Our target is an HD domain-containing protein from Lentisphaerota.

Target sequence: MTAIKKANNSEILKQVIYEMLNLAYLIEILGKNRCYKGQSRVESNDVIHTAVAVKFRLLYDFLYSRKSKADGELEEAYSAHDDFKTTIGKPAFMGLDPAGMFTSESVNKYLVCFTEERITKPKELPQPKFKGGNENYIMNSSLLLASAEKFIDSLVKGSYTNLNQENCLKDFKESIVRLMELPQFKLGYI

Starting minibinder sequence: MSELEIKIKEYIEKFEEGDVTYRQAQVFLALAVYQMKESGNPTKEEIKLVKKLKKLVDEEKEKLEQ

All the structures and binding effects here are computed predictions, not measurements.

## Variant 1: R23H, K51E

We begin with R23H and K51E, which are predicted to diminish binding sharply. On binder helix 2, Arg23 rests against target Ala146 and Ile176 and forms a salt bridge with Glu149. Shorter, mostly neutral histidine probably cannot replace that bridge, but no reliable binding arrangement emerges to check. We keep the starting design.

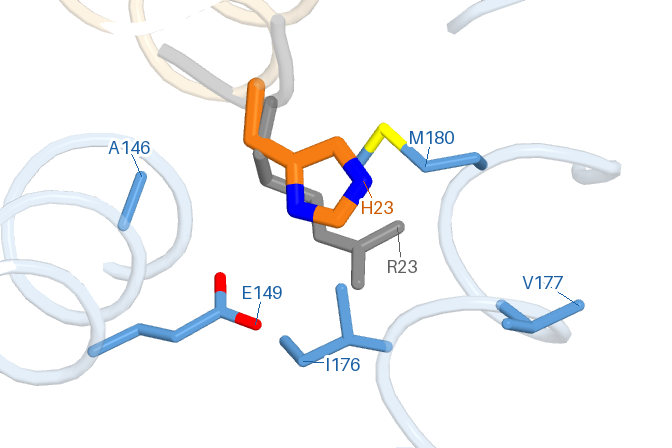
R23H near target Ala146, Glu149 and Ile176, with the old side chain gray, the new one orange and target residues blue. These views use one predicted model apiece and draw its polar contacts as dashes; some don't hold up in repeat predictions, and the text doesn't count them.

## Variant 2: L31M, V50A, K51Y

Together, L31M, V50A and K51Y are predicted to stabilize the complex. On helix 2, flexible Met31 keeps leucine's hydrophobic contacts with target Met94, Met139 and Leu143 and adds Phe93. On helix 3, the smaller Ala50 mostly releases target Ile190, while Tyr51 takes it up. Either site could supply the gain, and all three changes enter the best design so far.

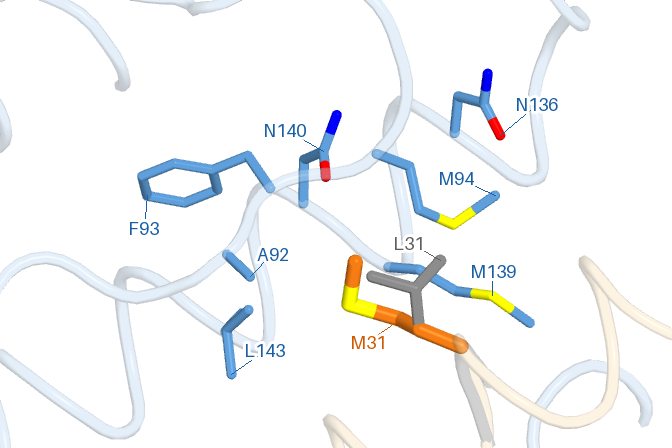
L31M among target Phe93, Met94, Met139 and Leu143.

## Variant 3: R23N, V27S, Y34E

With R23N, V27S and Y34E, we get a far poorer predicted binder, whose placement is uncertain. Binder Val27 had nestled among target Ser142, Leu143, Met180 and Phe185, and binder Tyr34 against target Met94, Glu135 and Met139. Polar replacements plausibly suit these largely greasy patches poorly, and asparagine lacks arginine's charge.

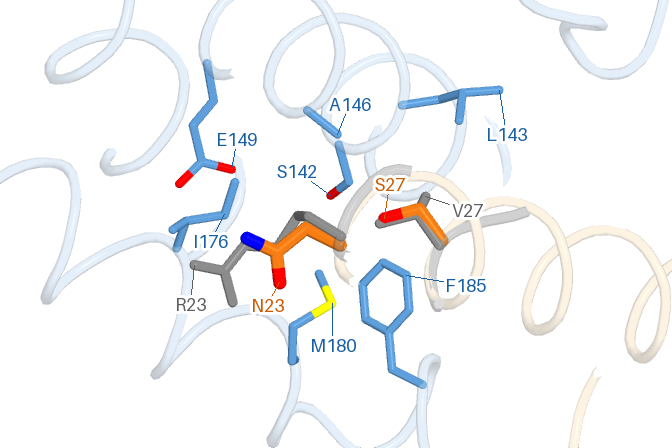
R23N and V27S, laid onto the earlier design's pose, near target Leu143, Glu149 and Phe185.

## Variant 4: Y11R, R23K, K54N

The variant carrying Y11R, R23K and K54N is predicted to bind much worse. Arg11, on helix 1, loses tyrosine's faint contacts around target Ala92. Binder Lys23 still pairs with target Glu149 but approaches the like-charged Lys173, while binder Asn54 meets target Leu187. The whole binder shifts, so we cannot single out a cause.

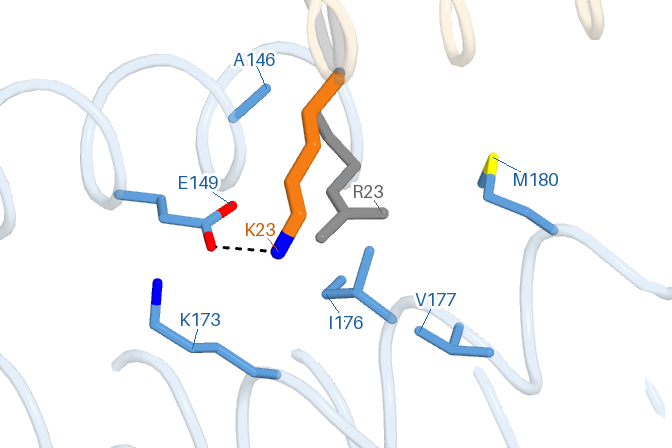
R23K beside target Glu149, Lys173 and Ile176.

## Variant 5: R23K, Q24E

Pairing R23K with Q24E is predicted to destabilize the complex greatly. Binder Lys23 keeps the bridge to target Glu149 but leaves Ala146. Next door, binder Glu24 retains glutamine's hydrogen bond to target Ser147 and takes over the salt bridge to target Lys150 from binder Asp19. These modest exchanges hardly explain so large a drop.

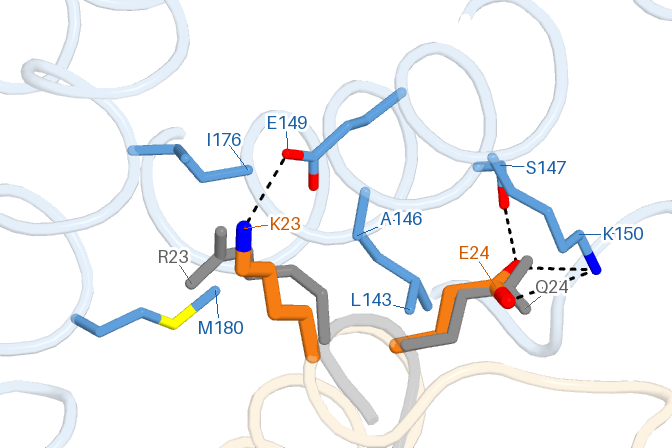
R23K and Q24E facing target Ser147, Glu149 and Lys150.

## Variant 6: D19E, K37R, A50L

Predicted binding is essentially unchanged by D19E, K37R and A50L. In the loop before helix 2, Glu19 keeps the backbone hydrogen bond to target Lys150 but loses the salt bridge, suggesting that bridge is dispensable. Binder positions 37 and 50 only graze the target's tail, before and after. We carry none of these forward.

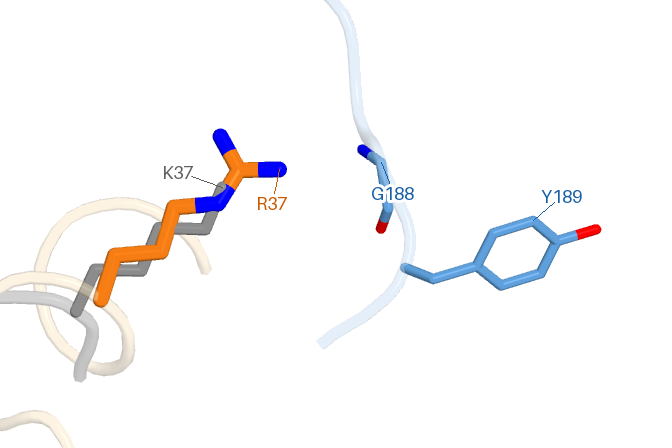
K37R near target Gly188 and Tyr189.

## Variant 7: D19E, M31Y, K54M

Now take D19E, M31Y and K54M, which make a poorer predicted binder. Binder Tyr31 holds target Met94 and Met139 but loses Phe93 and Leu143, so a rigid ring may fit here less well than methionine. Binder Met54 gains contact with target Leu187, while the loop again loses its salt bridge.

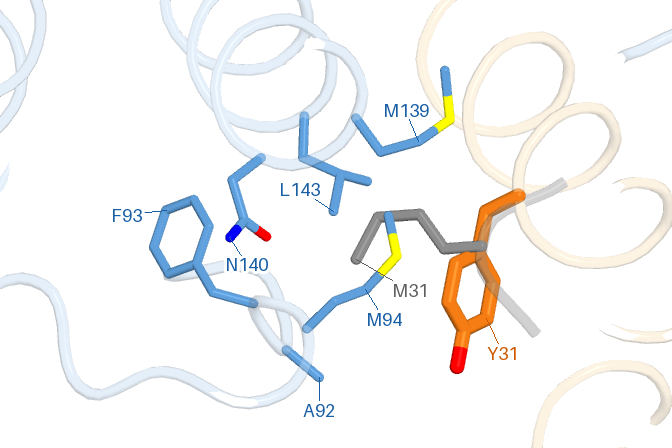
M31Y among target Phe93, Met94, Met139 and Leu143.

## Variant 8: R23V, Q24E, V27I

Combining R23V, Q24E and V27I is predicted to diminish binding severely. Short, uncharged Val23 on the binder forfeits the bridge to target Glu149 and scarcely reaches Ile176, a likely cost. Meanwhile, binder Glu24 pairs with target Lys150, and binder Ile27 keeps valine's contacts except target Phe185.

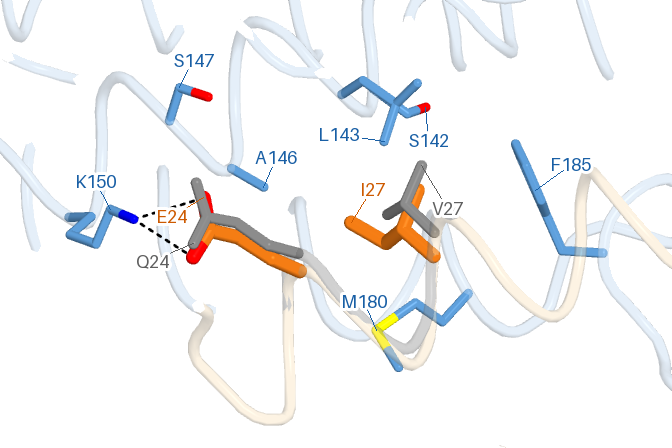
V27I and Q24E near target Ser142, Leu143, Lys150 and Met180.

## Variant 9: D19E, Y51L, K54F

With D19E, Y51L and K54F, the design is predicted to bind far worse. On helix 3, Leu51 loses tyrosine's hold on target Ile190, though Phe54 settles against target Leu187. Binder Glu19 drops the bridge to target Lys150. Variant 6 tolerates both losses, so the size of this decline is unexplained.

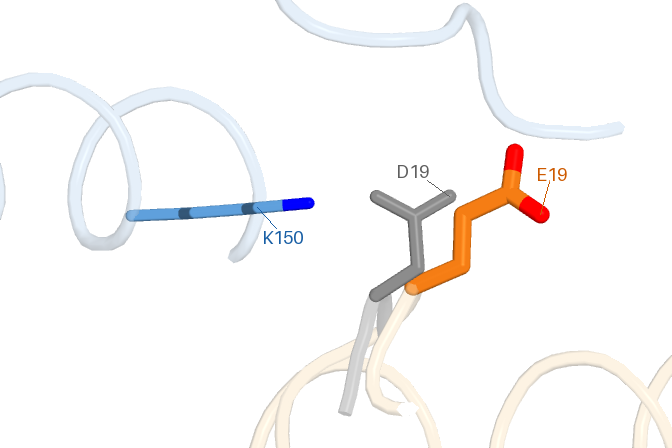
D19E beside target Lys150.

## Variant 10: Q24M, Q26M, L29F

Along helix 2, Q24M, Q26M and L29F yield a much poorer predicted binder. Binder Met24 gives up the hydrogen bond to target Ser147, and binder Met26 simply preserves contact with target Met180. Binder Phe29 loses leucine's contact with target Leu187, perhaps because the ring fits badly against the tail.

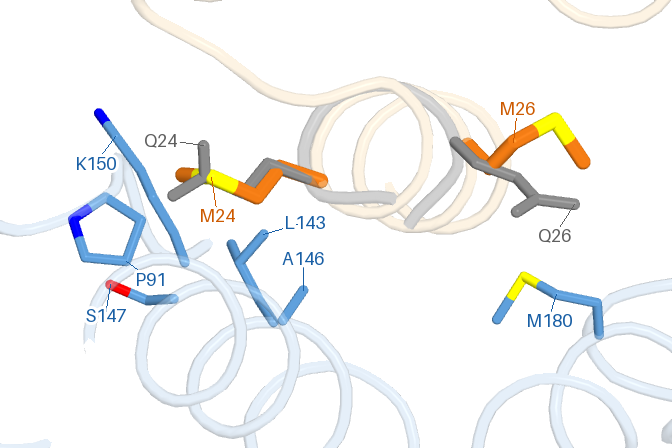
Q24M and Q26M near target Ala146, Ser147 and Met180.

## Variant 11: Y11R, R23V, Y51M

Next, Y11R, R23V and Y51M are predicted to destabilize the complex severely. Valine cannot reproduce the binder's salt bridge to target Glu149, and Y51M removes the ring that lay against target Ile190. Both may matter, but the modelled complex is too uncertain to show new contacts.

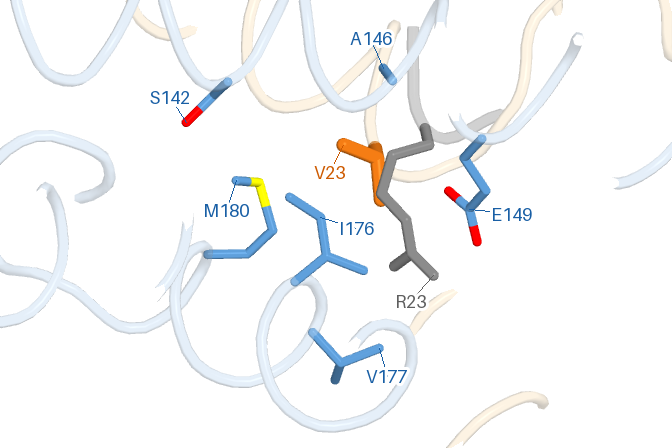
R23V near target Ala146, Glu149 and Ile176.

## Variant 12: Y11W, A30I

Enlarged by Y11W and A30I, the design is predicted to bind worse. Binder Trp11 stays marginal, like the tyrosine it replaces. Ile30, midway along helix 2, keeps target Phe185 and adds Met139. The extra bulk could crowd the interface, though the contacts offer no clear explanation.

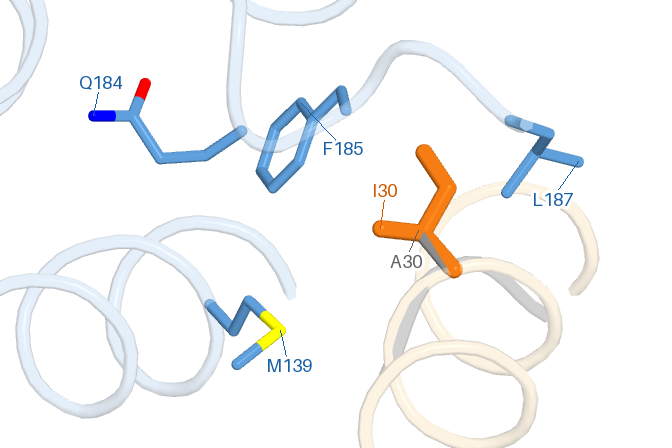
A30I beside target Met139 and Phe185.

## Variant 13: Q24L, K37G

Q24L with K37G is predicted to diminish binding. Binder Leu24 still meets target Ala146 but has no polar group for Ser147. Binder Gly37 loses lysine's light touch on target Gly188 and Tyr189, and glycine may also loosen helix 2.

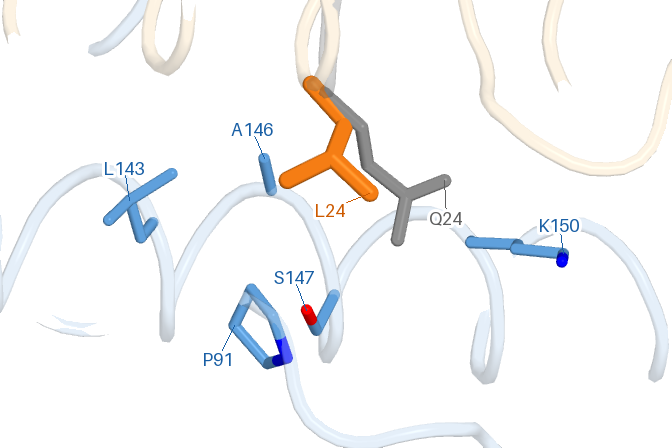
Q24L facing target Ala146 and Ser147.

## Variant 14: V20I, Q26F

V20I with Q26F is predicted to boost binding. Where binder Gln26 met only target Met180, phenylalanine also reaches Phe185, plausibly a good aromatic match. Ile20, in the binder's loop, just brushes target Lys150, and binder Lys54 gains target Ile190. Both changes join the best design so far.

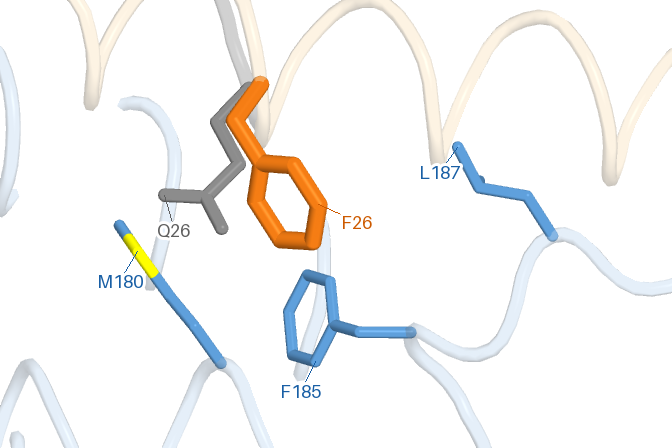
Q26F near target Met180, Phe185 and Leu187.

## Variant 15: R23K, V27I, F28L

Adding R23K, V27I and F28L gives a better predicted binder. Binder Lys23 preserves the bridge to target Glu149 despite nearby Lys173, and binder Ile27 retains target Ser142, Leu143 and Phe185. Binder position 28 trades target Ala92 for Leu143, and helix 2 gains contacts along the target's tail.

We have seen R23K and V27I in much poorer predicted binders, so their company apparently matters. This becomes the best design so far.

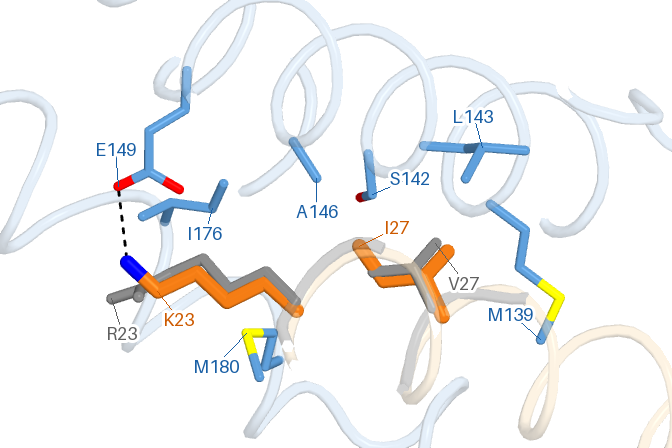
R23K and V27I near target Ser142, Leu143, Glu149 and Ile176.

## Variant 16: D19E, Q24E, K52E

After D19E, Q24E and K52E, predicted binding stays about level. Binder Glu24 adds a salt bridge to target Lys150, binder Glu19 keeps its backbone bond there, and binder position 52 remains off the interface. Lost contacts with target Tyr189 and Ile190 may offset the new bridge. We leave these changes behind.

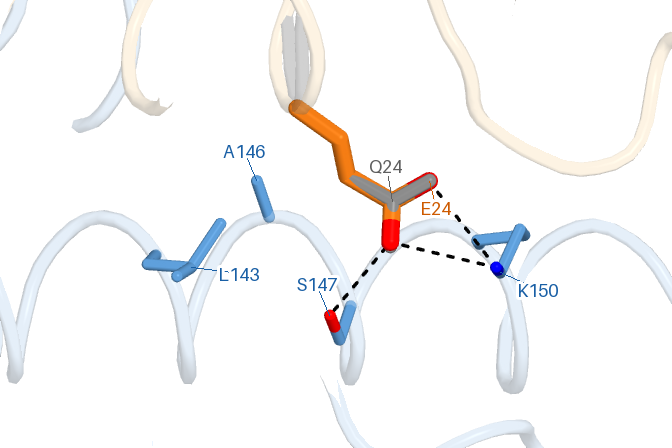
Q24E beside target Ala146, Ser147 and Lys150.

## Variant 17: I20R, Q24M

With I20R and Q24M, the design is predicted to bind about equally well. Binder Met24 exchanges the hydrogen bond to target Ser147 for broader contact, reaching Pro91 and Leu143, perhaps an even trade. The binder's loop, now carrying Arg20, lets go of target Lys150. Neither change is kept.

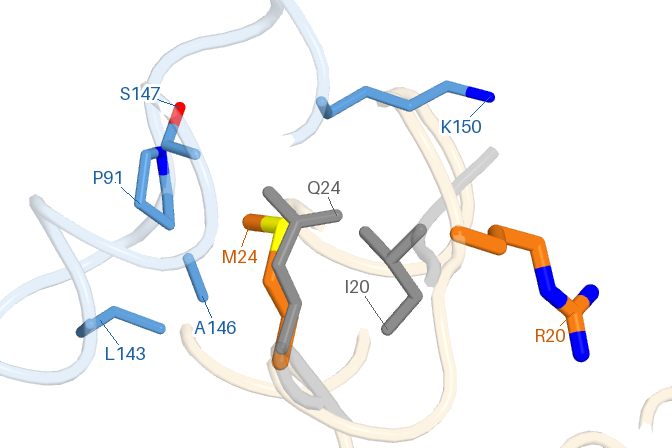
Q24M and I20R with target Pro91, Leu143, Ser147 and Lys150.

## The resulting design

Our best design overall is variant 15, predicted to bind far better than the start, with a confidently modelled interface. It carries V20I, R23K, Q26F, V27I, F28L, L31M, V50A and K51Y.

Final sequence: MSELEIKIKEYIEKFEEGDITYKQAFILLAMAVYQMKESGNPTKEEIKLAYKLKKLVDEEKEKLEQ

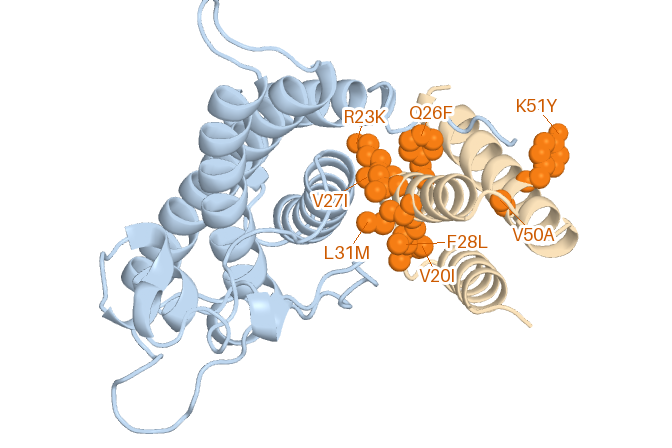
The final complex, with the target pale blue, the binder pale orange and side chains that differ from the start as orange spheres.

So what does this target want? The changes come in groups, so preferences at single positions are inferences. The predictions favor a hydrophobic face on binder helix 2. That means an aromatic ring at 26 for target Met180 and Phe185, valine or isoleucine at 27 and leucine at 28 for target Leu143, and flexible methionine at 31 beside tyrosine at 34 for target Met94 and Met139. Binder Leu29 and Val33, helped by helix 3, hold the target's tail from Leu187 to Ile190.

At the polar edge, the predictions favor a long, positive side chain at binder position 23 for target Glu149: arginine, or lysine in suitable company. Glutamine at 24 serves target Ser147, though glutamate and methionine can be tolerated. The predictions disfavor combinations that remove the charge at binder position 23, put serine at 27 and glutamate at 34, bring rings to 29 or 31, enlarge 30, or place glycine at 37.